Side-chain swaps in a minibinder against a PadR family regulator

The binder covers a surface of the PadR family transcriptional regulator from Amygdalobacter where helices bearing tyrosines and charged residues lie beside a strand rich in arginine and lysine. It is an 80-residue minibinder that meets this surface mainly through its second helix. All structures, and the effect of each swap on binding, are computed rather than measured.

Target sequence: MGGDKTGMYYSVSAQLIECMILAIVAKADSYGYEISRSIKQVADIKESTLYPILKRLVNSSFLTTYEEEIQGRRRKYYHLTEEGQGQLAMLRSEWKTYRSVLDAIIVEGKTYDE

Starting binder sequence: NKLLRKKIKKKILEKILDKLKNIEKKLTIEYNDLIEKGEDIEKALEVKKMIEAVDDVFNDVSNEIFDLMDEIDELEEELQ

Here is the predicted structure of the unmutated complex.
């Protein structure tokens, strides 16, 4: 691992990125660049990687889009649907379980038999 | 050909982002070295301002890339 480029030791899976996108939009409608800024706090993700994930979430009906004009520019905004709220709830539950297992191994040193 | 020109522009901007990232990395290494040595606080502050300026440009280019991806997506949908 190069280590000095991003300061991040652990990669972030596509599933976790998806969860973060839904959580960000759940707090307030948002647009691609703004979502990217929030995620880059914890993951070095390229715009070309993030955009297809946003498209998939729309195609899955977890997000809808609308356009607004901001400072003379049209921007595509994302809004969390009811289906997206359900998906986010499921992903949050899965994260809680996953985090607990990781902590048991990484922090507490538990093994398969423990 | 509007679609092709936008795709070419997007590729160029992506390369610019890569260059900006490398510049920021080099400046960050220099800043951290100056802070560790503690010998020239004025130079360290100057390098930090350079990092902030590079980050501002990076964010502007990143935002433009997202706008281009939206435009490309719209044009591709019109062809469908």
């Amino acid at each position: 691992m190069g280590g000095d480029k991003t300061g991040m030791y652990y990669s972030v899976s596509a599933q976790l990125i998806e969860c973060m996108i839904l959580a960000i939009v759940a707090k307030a409608d948002s647009y691609g660049y703004e979502i990217s800024r929030s995620i880059k706090q914890v993951a070095d993700i390229k715009e070309s990687t993030l955009y297809p994930i946003l498209k998939r979430l729309v195609n899955s009906s977890f997000l809808t889009t609308y356009e607004e004009e901001i400072q003379g520019r049209r921007r595509k905004y994302y809004h969390l649907t009811e289906e997206g709220q359900g998906q986010l709830a499921m992903l949050r539950s899965e994260w809680k379980t996953y985090r607990s297992v990781l902590d048991a191994i990484i922090v507490e040193g538990k093994t398969y038999d423990e | 050909n509007k679609l092709l020109r936008k795709k070419i522009k997007k590729k160029i901007l992506e390369k610019i982002l890569d260059k900006l990232k490398n510049i920021e990395k080099k400046l960050t290494i220099e800043y951290n070295d100056l802070i560790e040595k503690g010998e020239d606080i004025e130079k360290a502050l100057e390098v930090k301002k350079m990092i902030e300026a590079v980050d501002d440009v990076f964010n502007d280019v990143s935002n433009e890339i997202f706008d281009l991806m939206d435009e490309i997506d719209e044009l591709e949908e019109e062809l469908q």

Each variant makes one swap in the current lead, the best design so far, and is compared with it. The starting binder holds that role first.

L17N, in the binder's first helix, is predicted to impair binding. Both leucine and asparagine only graze target Glu47, so direct contacts explain little. The salt bridge from binder Lys21 to target Asp44 disappears, suggesting an indirect effect on how the helix sits.

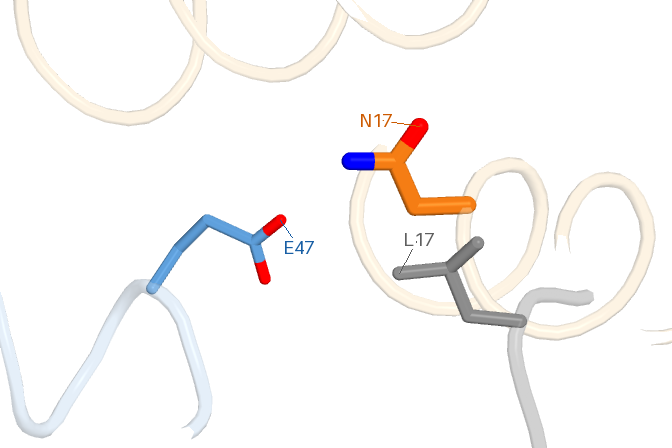
L17N beside target Glu47, with the old side chain in gray, the new one in orange and target residues in blue. Each close-up shows one of several predicted models, with close polar atoms joined by dashes; the text follows the consensus of the predictions, so the two can differ.

Computed binding goes down with D70E, in the second helix. Binder Asp70 hydrogen-bonds to target Tyr51 and forms a salt bridge with target Lys76. Glutamate rests against both but makes neither bond, although binder Asp73 gains a hydrogen bond to the tyrosine. The extra methylene probably carries the carboxylate out of position.

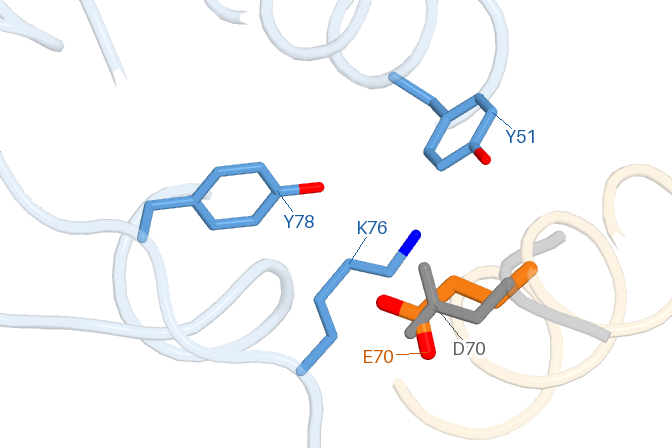
D70E with target Tyr51, Lys76 and Tyr78.

D67Q is predicted to improve binding and becomes the current lead. Binder Asp67 forms salt bridges with target Arg73 and Arg75, whereas glutamine merely brushes target Arg74. Meanwhile, binder Asn59 gains hydrogen bonds to target Tyr31 and Arg75, and binder Asp60 settles against target Arg73. Removing the charge may free the arginines to engage residues earlier in the helix.

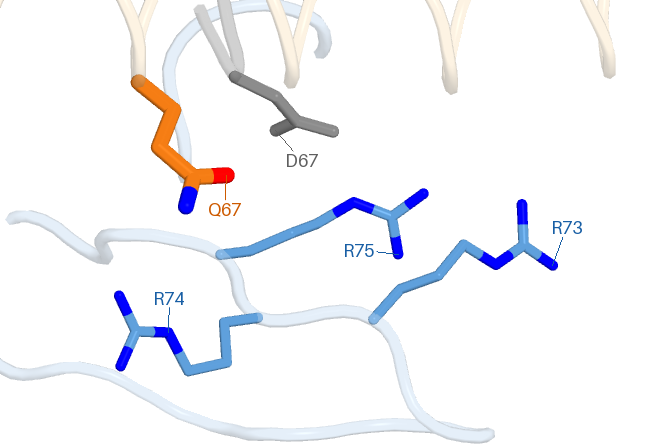
D67Q with target Arg73, Arg74 and Arg75.

M69R is expected to hurt binding severely. Binder Met69 lies against target Glu47, Ser48 and Tyr51, with a backbone hydrogen bond to the tyrosine. With arginine, the complex cannot be modelled reliably, so the new contacts are unknown. A charged group may be costly to bury here.

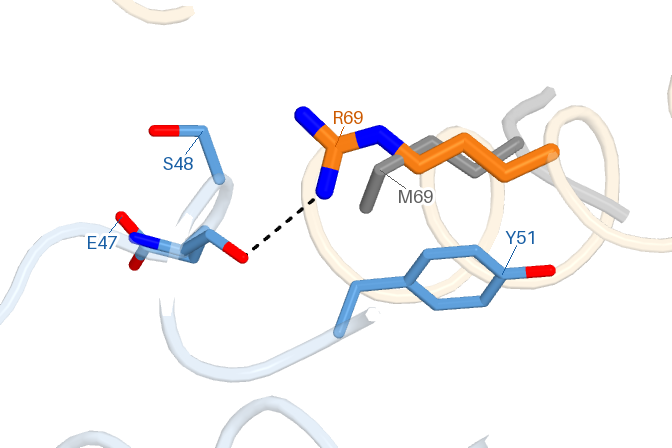
M69R with target Glu47, Ser48 and Tyr51.

With N59D, computed binding goes up, and the swap joins D67Q in the current lead. Aspartate keeps asparagine's hydrogen bond to target Tyr31 and its packing against target Tyr31 and Tyr33, while the hydrogen bond to target Arg75 becomes a salt bridge. Binder Asp60 loses its own bridge to that arginine, and binder Asp55 gains contact with target Tyr33. The likely benefit is a complementary charge with almost no change in shape.

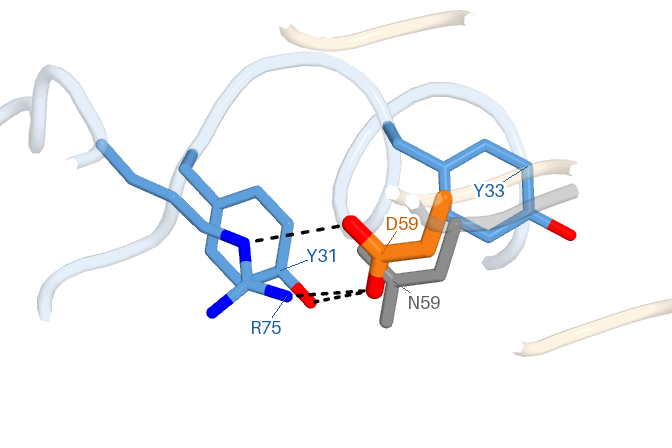
N59D with target Tyr31, Tyr33 and Arg75.

D56A leaves predicted binding about the same and is not kept. Binder Asp56 has only marginal contact with target Arg73 in this comparison, and alanine has no lasting partner, so the acid appears dispensable.

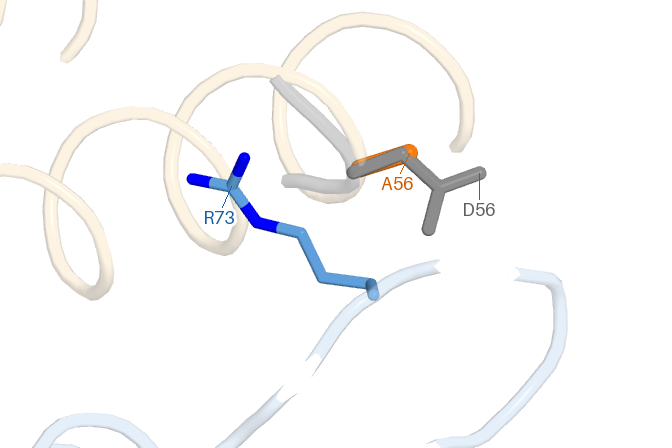
D56A with target Arg73.

The charge reversal K21E is roughly level with the current lead by the score and is set aside. Binder Lys21 pairs with target Asp44, whereas glutamate sits near that like charge and bridges to target Lys46. The new pairing may offset the loss of the old one.

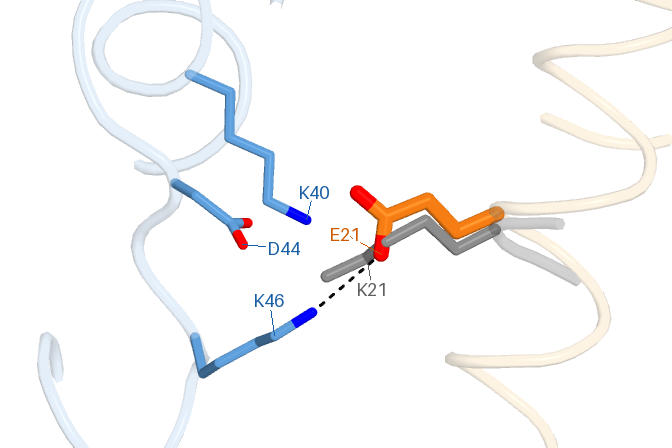
K21E with target Lys40, Asp44 and Lys46.

F58K is superior by the score and is carried forward with D67Q and N59D. Lysine leans on target Tyr33, as phenylalanine does, but brings a positive charge near target Lys40, and binder Glu77 loses its salt bridge to target Lys55. These contacts do not explain the gain.

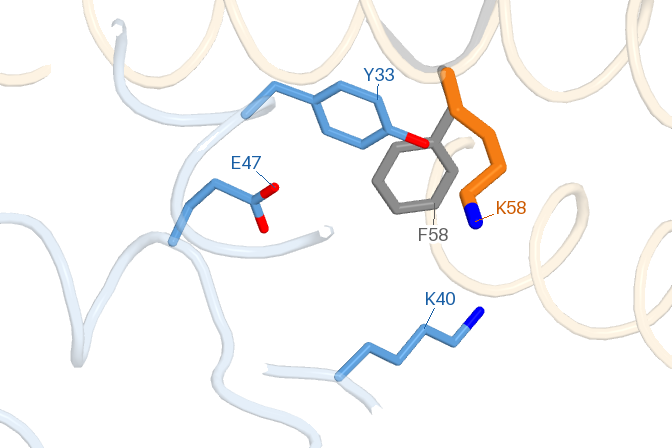
F58K with target Tyr33, Lys40 and Glu47.

D59E is predicted to impair binding. Glutamate retains aspartate's contacts with target Tyr31, Tyr33 and Arg75 and adds a salt bridge to target Arg73, while binder Glu77 regains its bridge to target Lys55. However, binder Asn63 no longer rests against target Arg75. The longer acid may disturb a local fit that matters more than the added charge pairs.

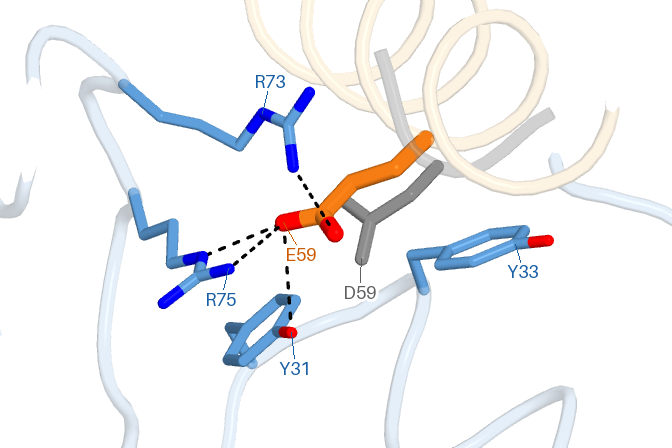
D59E with target Tyr31, Tyr33, Arg73 and Arg75.

Computed binding holds steady with K25R, and the current lead keeps its lysine. Neither side chain makes a persistent target contact from this first-helix position, which is consistent with a neutral swap.

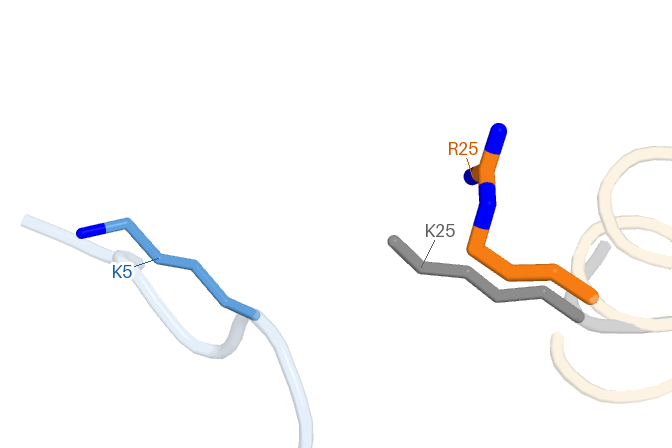
K25R with target Lys5.

F66N sends computed binding sharply down. The ring of binder Phe66 nestles against target Gly32, Glu47, Leu50 and Tyr51, while the asparagine variant has no dependable placement on the target. A small polar amide presumably cannot replace the broad nonpolar surface that anchors the helix here.

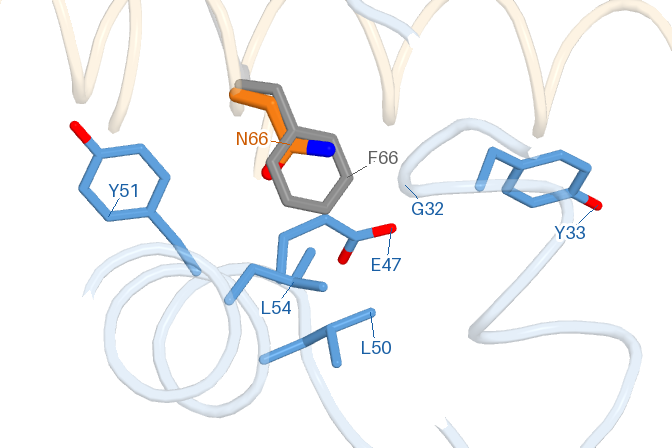
F66N, laid onto the earlier design's pose, with target Gly32, Tyr33, Glu47, Leu50, Tyr51 and Leu54.

S62G is inferior by the score. Binder Ser62 touches target Tyr33 and hydrogen-bonds to target Glu47, whereas glycine barely reaches the tyrosine. Binder Leu17 and Phe66 gain contact with that ring, but binder Asp55 loses its packing and hydrogen bond to it. The missing hydroxyl and glycine's tendency to loosen helices could both contribute.

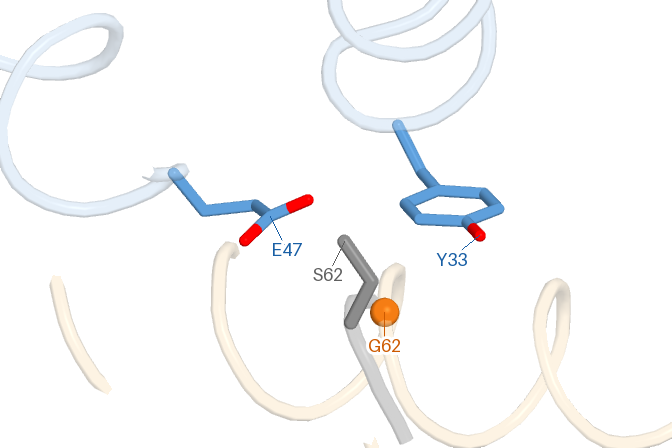
S62G with target Tyr33 and Glu47.

N63F is predicted to impair binding greatly. Binder Asn63 hydrogen-bonds to the backbone of target Arg74 and lies against target Arg75. Phenylalanine contacts both arginines but cannot make that bond, and a restored bridge from binder Glu77 to target Lys55 does not compensate. The strand seems to need a compact polar partner.

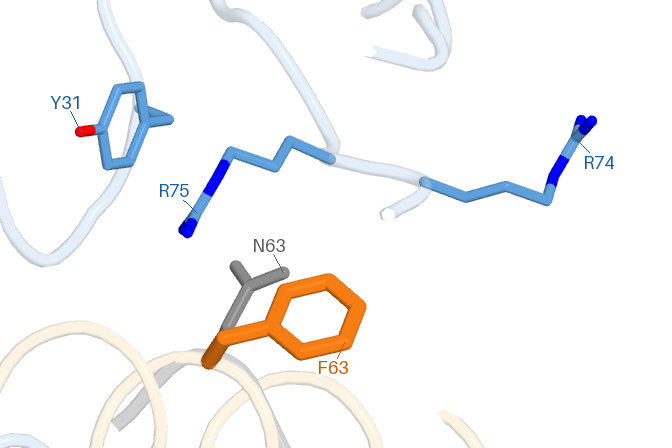
N63F with target Tyr31, Arg74 and Arg75.

M69E is far inferior by the score. Methionine fits against target Glu47, Ser48 and Tyr51, but glutamate yields no trustworthy model of the complex. Repulsion from target Glu47 is possible, yet arginine also fares badly, so the simpler inference is that this patch disfavors either charge.

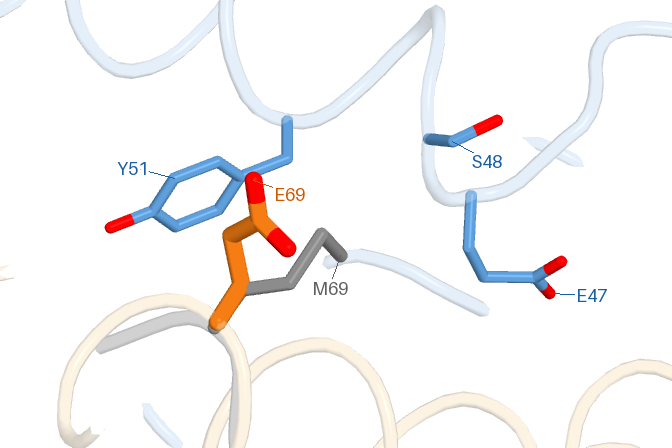
M69E, laid onto the earlier design's pose, with target Glu47, Ser48 and Tyr51.

N63D is expected to hurt binding. Aspartate only skims target Arg73, Arg74 and Arg75 and loses asparagine's hydrogen bond to the Arg74 backbone, although binder Gln67 picks one up. Like phenylalanine, aspartate lacks a side-chain hydrogen-bond donor, which may explain why it falls short even beside basic residues.

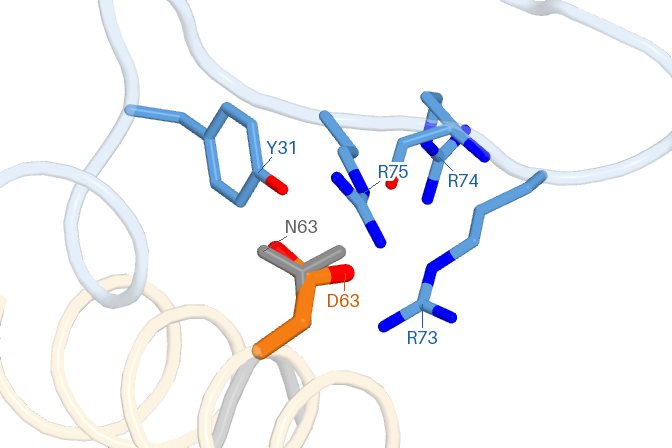
N63D with target Tyr31, Arg73, Arg74 and Arg75.

K58Q makes little difference to predicted binding and is not adopted. Glutamine preserves the contact with target Tyr33 and removes the like charge near target Lys40, while binder Glu24 gains a salt bridge to target Arg37. Lysine's charge therefore seems unnecessary for the benefit of F58K.

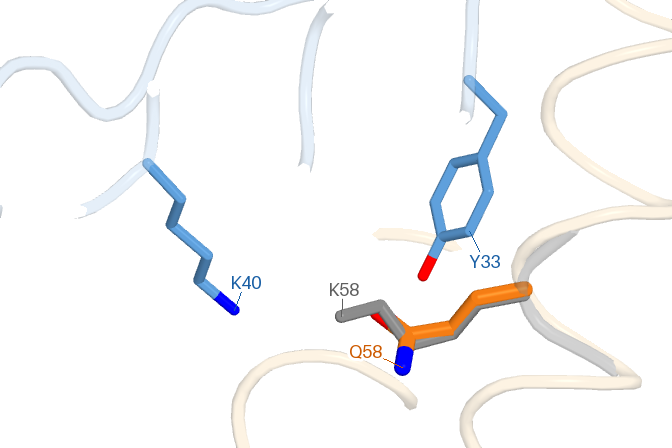
K58Q with target Tyr33 and Lys40.

With D59R, computed binding goes down. Arginine keeps the contacts with target Tyr31 and Tyr33, but places a positive charge beside target Arg75 where aspartate forms a salt bridge. Binder Asn63 also loses its hold on target Arg74 and Arg75, suggesting that repulsion unsettles the neighboring contacts.

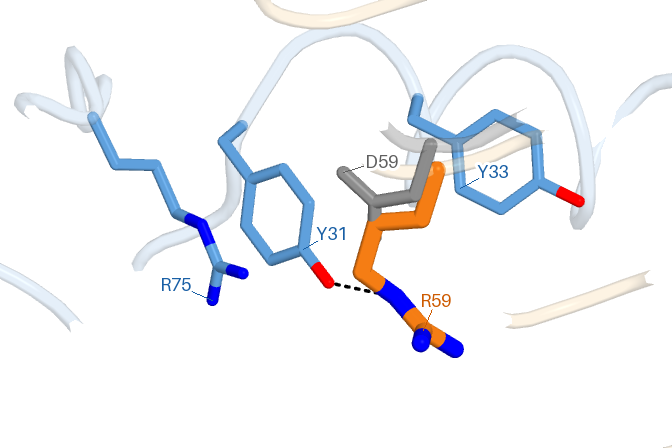
D59R with target Tyr31, Tyr33 and Arg75.

M69W is predicted to impair binding, though less severely than the charged swaps at this position. Tryptophan retains methionine's contacts with target Ser48 and Tyr51 but loses the one with target Glu47. A bulky, rigid ring probably follows this surface less well than a flexible chain.

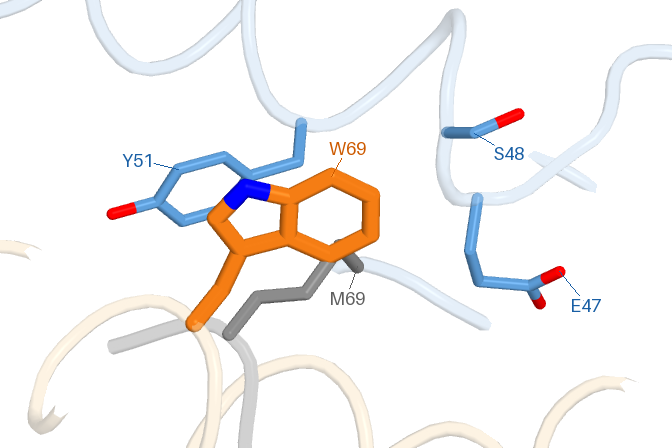
M69W with target Glu47, Ser48 and Tyr51.

K58V is comparable by the score, so the current lead stands. Valine, like lysine, sits against target Tyr33. Elsewhere, binder Leu17 and Lys21 engage target Glu47, and binder Glu77 bridges to target Lys55, without net benefit. Since lysine, glutamine and valine perform alike, the earlier gain may come from removing phenylalanine.

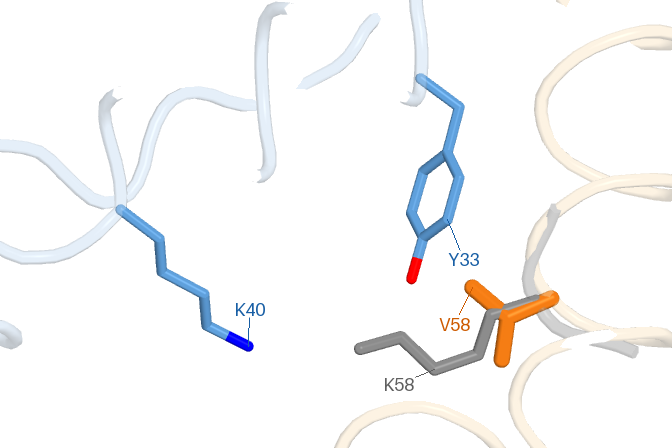
K58V with target Tyr33 and Lys40.

The best design overall combines D67Q, N59D and F58K. It is far superior to the starting binder by the score, and its interface is predicted with confidence.

Final binder sequence: NKLLRKKIKKKILEKILDKLKNIEKKLTIEYNDLIEKGEDIEKALEVKKMIEAVDDVKDDVSNEIFQLMDEIDELEEELQ

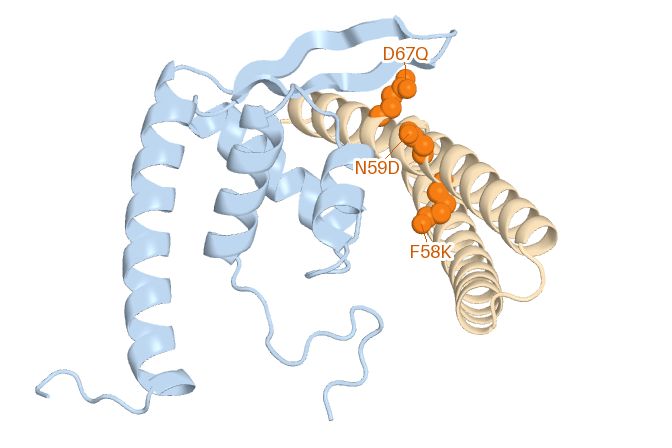
The whole final complex, with the target in pale blue, the binder in pale orange and side chains that differ from the start as orange spheres.

Against this target, the predictions favor a helix with nonpolar anchors flanked by short, well-placed polar side chains. Binder Phe66 and Met69 cover the patch around target Glu47 and Tyr51, which appears to suit an aromatic ring at the first position and a flexible, uncharged chain at the second. Binder Ser62 supplies a hydroxyl to target Glu47, and binder Asn63 an amide to the backbone of target Arg74. Aspartate is preferred at binder positions 59 and 70, where it pairs with target Arg75 and Lys76, respectively, while hydrogen-bonding to a tyrosine. Neutral glutamine is favored over aspartate at binder position 67, and position 58 accepts lysine, glutamine or valine beside target Tyr33. Binder positions 21, 25 and 56 tolerate the swaps tried.

In the binder, the predictions weigh most heavily against a charge at 69, a small polar residue at 66 and an aromatic ring at 63. They also disfavor longer acids at 59 or 70, arginine at 59, phenylalanine at 58, glycine at 62, aspartate at 63, tryptophan at 69 and asparagine at 17. Although the target's strand is strongly basic, an acid facing it is expected to help only where its length and position fit.